# Substitutions in a minibinder against the Vps36 GLUE domain

A phenylalanine, paired with another in a loop, marked this site on the N-terminal GLUE domain of Drosophila melanogaster vacuolar protein-sorting-associated protein 36 (Vps36).

Target sequence: MNRFAYVEARLSPNESFVSRDNRVKIYDGDQKTDFEDGEVVLTTHRLFWGRPGEIARAAVTLCLPLSYVISVSEETTASNFFGRKTRIIMHLHP

Starting minibinder, 92 residues: MKKEEKEILNKIVDKIIEEADKYFDKGKKGKNFDYKKMEKVYNDIVDLEYELGLISKKEYERFLKLVKRKSSFSEFGKKLMEVVEKRYGKKN

Predicted complex (target, then binder):
């Protein structure tokens, strides 16, 4: 979590929307956080997490610059086997 | 159904899924793996979610078709990987 910062959810010049998802929880390693059931928006440069509606209205939301991401993987579980839920693991620079 | 009630029900279902995952992942490694039992449990959860109005009919039908699918990243995960690789592509 130390690479996440609160920023206004507005795109910079030359930054484009890529994808979004909802009902997203953030874990810090194996520890739960207060960031439950939010929305995520992926851009060409950053990942935003906000409570429903916050990103759409350009509120101050949690943000991770993608330059801090070393690797991305998905955890395999029984529920993932049946296509129920996915867990994405991002390894961040210290 | 009220928004708050739906949120509570979703949290309960998420907890049930978490516990089921723990049970079956442990059995999977211990050779107590039973696909028939696993399928029944997750189908029952999907039935409950649909009956409670927590998932759409499209989602319900998708989840009930418990066909082994070729493992891949979710659509969001795929795009996240692509964007991250694009920003580091010069390094590789």
């Amino acid at each position: 979590m130390n690479r996440f910062a609160y920023v206004e959810a507005r795109l910079s010049p030359n930054e484009s929307f890529v994808s979004r998802d909802n009902r997203v929880k953030i874990y810090d390693g194996d520890q739960k956080t207060d960031f439950e059931d939010g929305e995520v928006v992926l851009t060409t440069h950053r990942l935003f997490w906000g409570r429903p509606g916050e990103i759409a209205r350009a509120a101050v939301t949690l943000c991770l610059p993608l330059s801090y991401v070393i690797s991305v993987s998905e955890e395999t579980t029984a529920s993932n086997f049946f296509g129920r839920k996915t867990r994405i693991i991002m390894h961040l620079h210290p | 159904m009220k928004k708050e009630e739906k949120e509570i029900l979703n949290k309960i279902v998420d907890k049930i899924i978490e516990e089921a995952d723990k049970y079956f992942d442990k059995g999977k490694k211990g050779k107590n793996f039973d696909y028939k039992k696993m399928e029944k449990v997750y189908n029952d959860i999907v039935d409950l979610e649909y009956e409670l109005g927590l998932i759409s009919k499209k989602e319900y039908e998708r989840f009930l078709k418990l066909v082994k699918r070729k493992s891949s990243f979710s659509e969001f995960g795929k795009k996240l990987m692509e964007v991250v690789e694009k920003r580091y592509g010069k390094k590789n």

All structures and binding outcomes here were predicted by a model, and none was measured experimentally. Each variant was made from the template, meaning the best design up to that point, and every substitution was in the binder.

## 1. Met38Tyr

Met38Tyr put an aromatic ring on helix 2. The starting design could not be placed reliably on the target, so its contacts were unknown. Predicted binding held, and the template stayed. The variant's placement was just as uncertain.

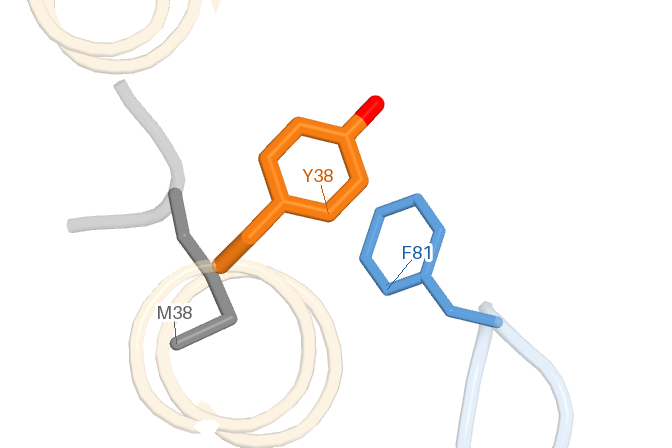
Met38Tyr near target Phe81, with the old binder laid onto the new pose, the old side chain gray, the new one orange and target residues blue. Dashes in these pictures mark polar contacts in a single prediction; the text counts only contacts that most of the models share.

## 2. Val84Leu

Val84Leu lengthened a helix 3 side chain that had no established partner. Probably, it left the binder holding the target just as tightly, and it was not kept. The extra carbon brought no dependable pose.

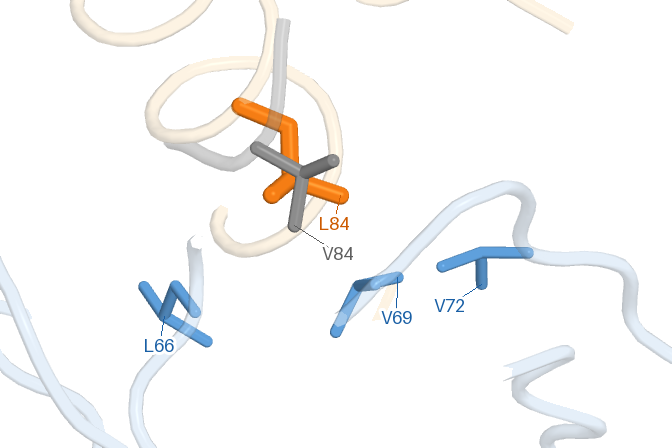
Val84Leu with target Leu66, Val69 and Val72.

## 3. Phe63Gln

Phe63Gln exchanged a helix 3 ring, its contacts unknown, for a polar amide. The short version: likely no change in binding. The placement remained unresolved, and the template stood.

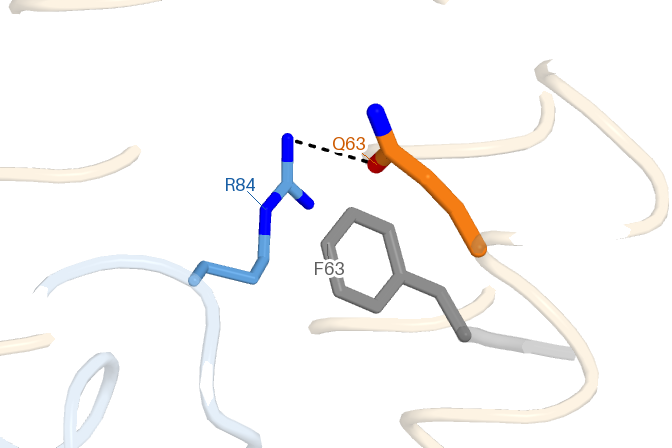
Phe63Gln near target Arg84, with the old binder overlaid on the new pose.

## 4. Lys40Arg

Lys40Arg preserved a positive charge on helix 2, where lysine had no known partner. The target was predicted to find this variant an unchanged partner. The conservative swap settled no pose and was dropped.

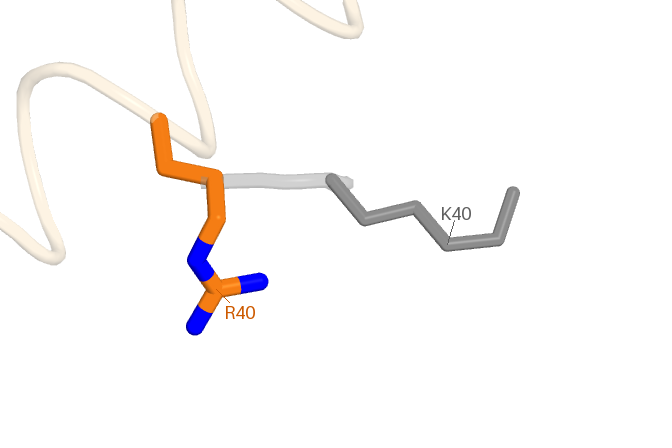
Lys40Arg, with the old binder overlaid and no target residue close enough to draw.

## 5. Asp21Leu, Tyr35Trp, Glu49Asp and Phe76Ser

This variant combined Asp21Leu on helix 1, Tyr35Trp and Glu49Asp on helix 2, and Phe76Ser on helix 3, all at positions with undefined contacts. Here the substitutions lowered predicted binding and were discarded. Losing a large nonpolar ring or the acid at position 21 may have hurt, but no reliable pose emerged and neither change was isolated.

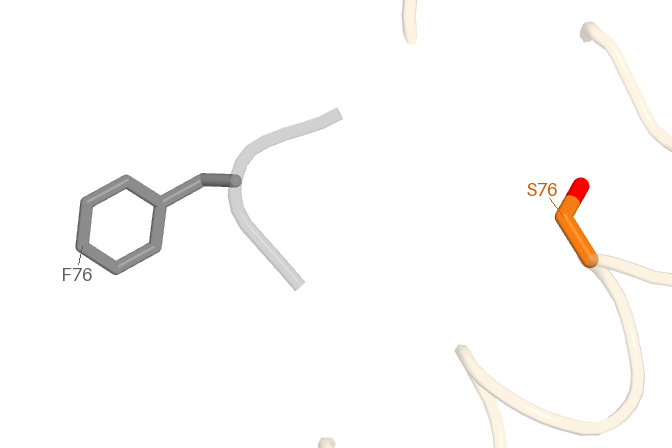
Phe76Ser, with the old binder overlaid and no target residue within drawing range.

## 6. Asp25Glu, Phe63Tyr, Lys79Asn and Arg87Asn

Asp25Glu on helix 1 accompanied Phe63Tyr, Lys79Asn and Arg87Asn on helix 3, again without known prior contacts. For this binder, the set was binding-neutral in the model and was not adopted. Removing two positive charges still left the pose in doubt.

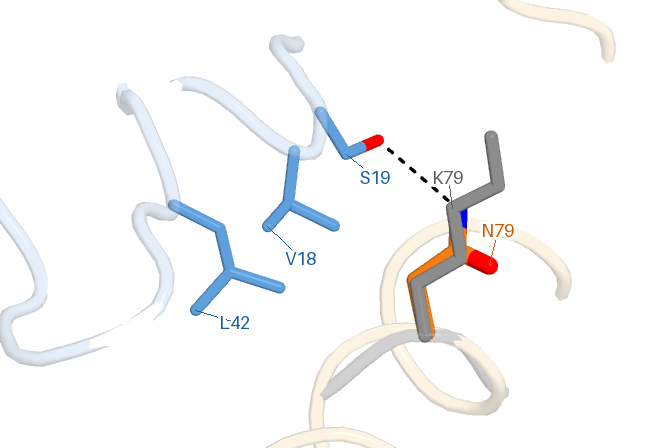
Lys79Asn with target Val18, Ser19 and Leu42.

## 7. Tyr42Arg

Tyr42Arg replaced a helix 2 aromatic of undetermined contacts with a flexible cation. Computed binding held. No trustworthy pose explained the tolerance, and the template kept tyrosine.

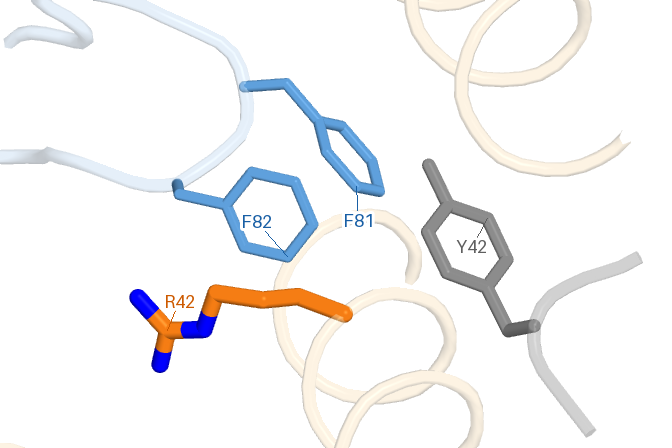
Tyr42Arg near target Phe81 and Phe82, with the old binder overlaid.

## 8. Arg87Asn

Arg87Asn, by itself, shortened and neutralized a helix 3 residue with no assigned partner. The binder probably bound just as tightly, so the template remained. Asn87 grazed target Thr44, apparently too lightly to matter.

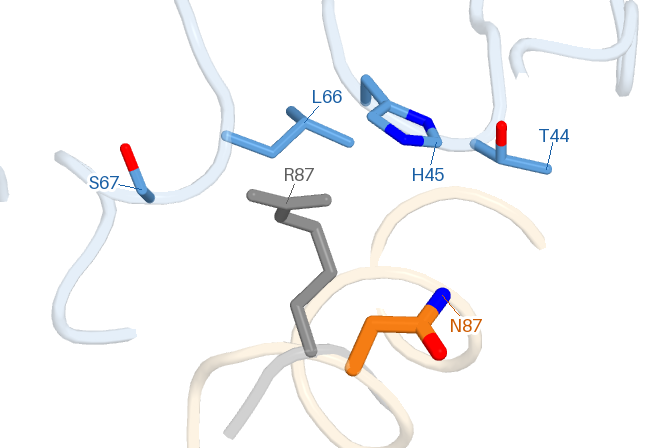
Arg87Asn with target Thr44, His45, Leu66 and Ser67.

## 9. Asp21Gln, Asp25Met, Phe63Asp and Lys79Val

Asp21Gln and Asp25Met removed acids from helix 1, while Phe63Asp and Lys79Val altered helix 3. The original partners were unknown. In short, binding was likely worse, and the set was dropped. The pose stayed uncertain. As in variant 5, binder Asp21 was lost, which hinted at a role without proving one.

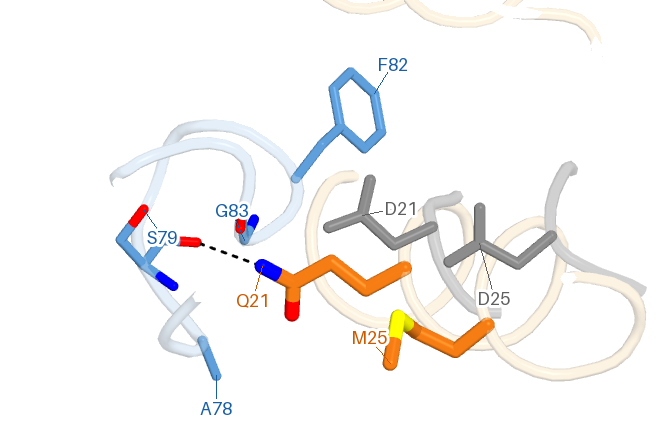
Asp21Gln and Asp25Met near target Ala78, Ser79, Phe82 and Gly83, with the old binder overlaid.

## 10. Asn10Gln, Val46Asp, Phe63Gln and Lys68Met

Asn10Gln on helix 1 and Val46Asp on helix 2 joined Phe63Gln and Lys68Met on helix 3, all replacing residues with unresolved contacts. The target was expected to find this variant a slightly looser partner, and it was set aside. Phe63Gln alone had been neutral, which pointed to the other substitutions or their combination, though no firm pose showed how.

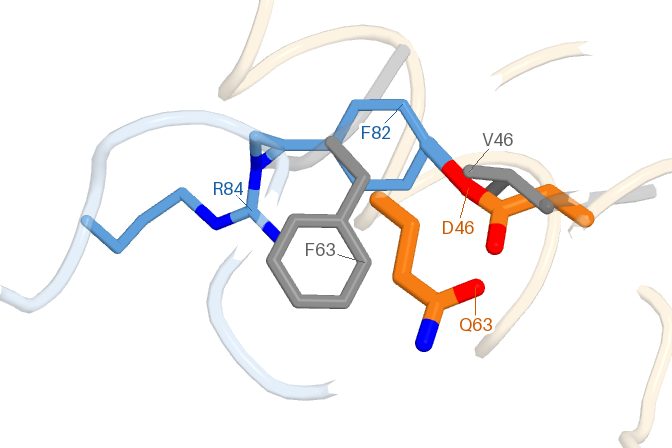
Phe63Gln and Val46Asp near target Phe82 and Arg84, with the old binder overlaid.

## 11. Gly30Ser, Arg69Glu, Ser71Ile and Arg87Asn

Gly30Ser in a loop came with Arg69Glu, Ser71Ile and Arg87Asn on helix 3. None of the old residues had a defined partner. Here the substitutions raised predicted binding greatly, and the variant became the template.

Glu69 formed a salt bridge with target Arg23, Ile71 rested against target Phe81, and Asn87 hydrogen-bonded to the backbone of target Thr44. Ser30 made no consistent contact. The charge reversal plausibly turned repulsion into attraction, while isoleucine covered nonpolar surface. No single substitution could be credited, and Arg87Asn had not been enough alone.

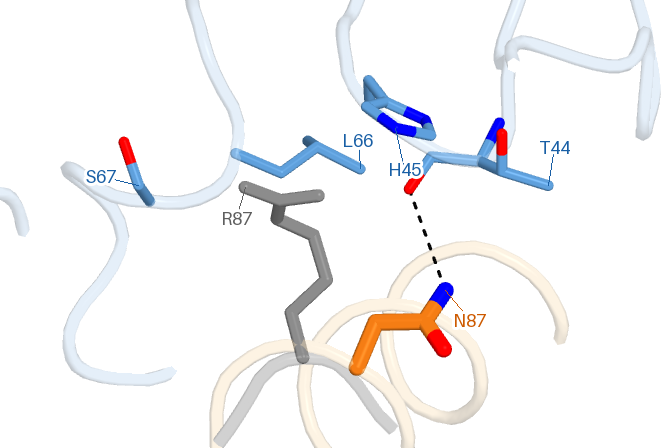
Arg87Asn among target Thr44, His45, Leu66 and Ser67.

## 12. Asp25Trp

Asp25Trp replaced a helix 1 acid that formed a salt bridge with target Arg84. For this binder, it was computed to be binding-neutral and was not retained.

Trp25 lay against the same arginine. Binder Met38 gained contact with target Phe81, and binder Tyr42 and Ile45 with target Phe82, while binder Lys28, Ser74 and Met81 lost contacts with target Glu74. The added packing may have offset these losses and the missing salt bridge.

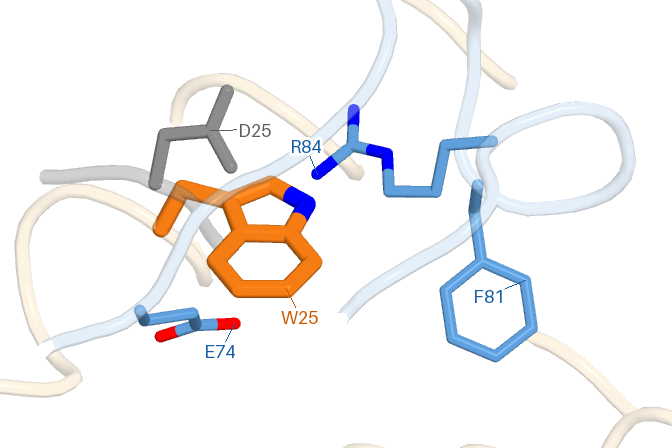
Asp25Trp with target Glu74, Phe81 and Arg84.

## 13. Ser72Gly

Ser72Gly removed a helix 3 side chain that hydrogen-bonded to target Asp21. Predicted binding improved, and the substitution entered the template.

Gly72 only brushed that aspartate, and the backbone of binder Phe73 also lost its hydrogen bond to it. These losses did not explain the gain, though glycine may have let the helix settle more comfortably against the target strand.

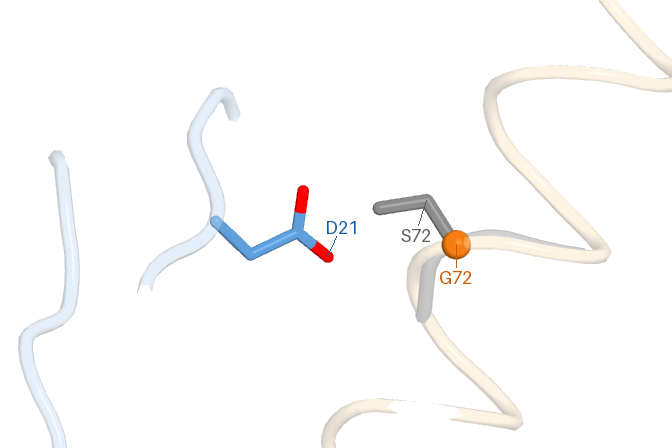
Ser72Gly beside target Asp21.

## 14. Phe63Lys

Phe63Lys replaced a helix 3 ring that leaned on target Phe82. Probably, it left the binder gripping the target more tightly, and it was carried forward.

Lys63 still lay against Phe82, while binder Ser74 lost a hydrogen bond to target Glu74. Lysine can cover a ring with its carbon chain and leave its charge in water, which may have suited this position, but the contacts showed no clear cause.

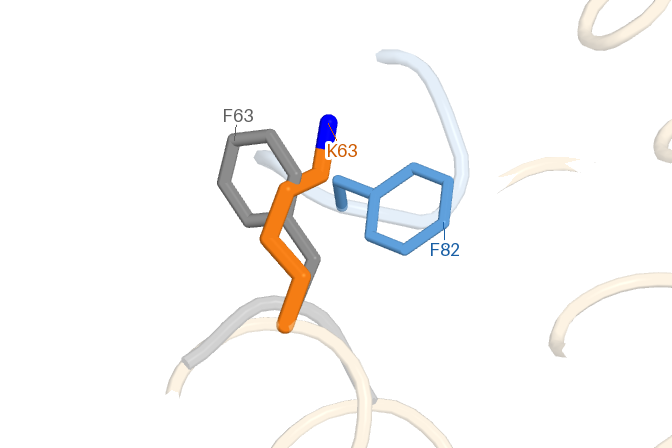
Phe63Lys beside target Phe82.

## 15. Asp25Glu

Asp25Glu lengthened the helix 1 acid paired with target Arg84. The short version was likely no change in binding, and the template kept aspartate.

Glu25 preserved the salt bridge, suggesting that either length served. Binder Tyr88 shifted from target Leu66 to Ile70, and binder Lys91 engaged target Ser67. Binder Asp21 and Phe73 lost packing against target Phe81 and Val24, respectively.

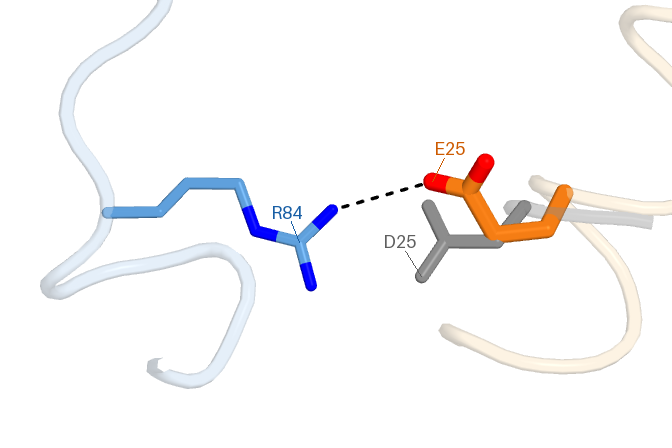
Asp25Glu beside target Arg84.

## 16. Leu66Ala, Val67Leu, Glu69Gln and Val83Glu

Leu66Ala, Val67Leu, Glu69Gln and Val83Glu all lay on helix 3. Binder Leu66 had touched target Phe82, and Val67 both loop phenylalanines. Glu69 had paired with target Arg23, and Val83 had met target Val18, Thr44 and Leu66. With these substitutions engineered in, the target was predicted to find an unchanged partner, so the template stood.

Ala66 had no lasting contact, Leu67 reached only target Phe81, Gln69 skimmed target Asp21 and Arg23, and Glu83 lay against target Val18 and Leu42. Compensation perhaps came from binder Lys65 no longer sitting near the like charge of target Arg23, and from hydrogen bonds linking the binder's Phe73 backbone to target Asp21 and its Tyr88 to target His93.

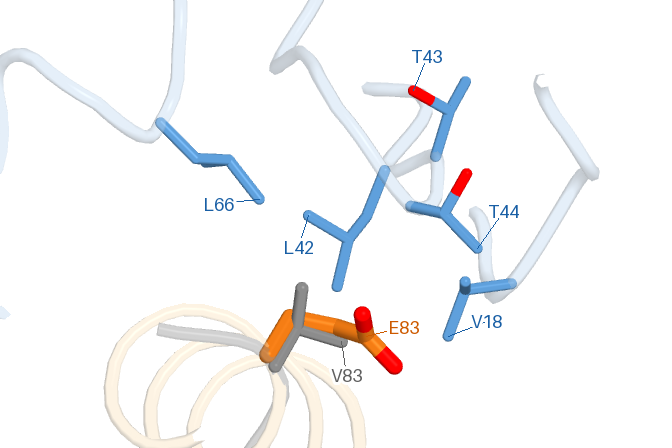
Val83Glu with target Val18, Leu42, Thr43, Thr44 and Leu66.

## What the predictions favored

Variant 14 was the best overall, with a confidently modelled interface and far better predicted binding than the start. It carried Gly30Ser, Phe63Lys, Arg69Glu, Ser71Ile, Ser72Gly and Arg87Asn.

Final sequence: MKKEEKEILNKIVDKIIEEADKYFDKGKKSKNFDYKKMEKVYNDIVDLEYELGLISKKEYERKLKLVKEKIGFSEFGKKLMEVVEKNYGKKN

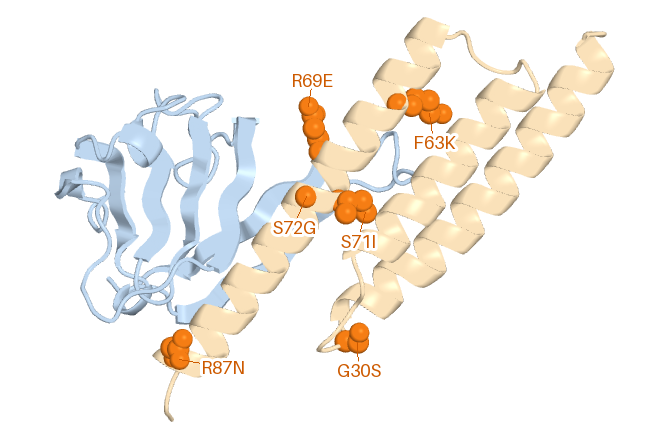
The final complex, with the target pale blue, the binder pale orange and side chains differing from the start as orange spheres.

The predictions favored nonpolar cover around target Phe81 and Phe82, supplied by binder Ile17, Phe24, Tyr42, Val46, Leu66, Val67 and Ile71 alongside Lys63 and Lys70. Binder Asp21 and Lys70 also hydrogen-bonded to that loop's backbone. Over the target's strands and neighboring residues, binder Phe73, Phe76, Leu80, Met81, Val83 and Val84 formed another hydrophobic surface, with Tyr88 bonding to the backbone of target Thr44.

Among the charges, binder Asp21 and Asp25 paired with target Arg84, Lys28 with target Glu74, and Glu69 with target Arg23. Some salt bridges appeared dispensable, since position 25 accepted tryptophan and position 69 accepted glutamine amid other substitutions.

The clearest single preferences were glycine over serine at binder position 72 and lysine over phenylalanine at 63. More tentatively, because the evidence came from combined substitutions, the predictions favored avoiding arginine at 69, losing the acid at 21, or placing small polar or acidic residues at 46, 63 and 76.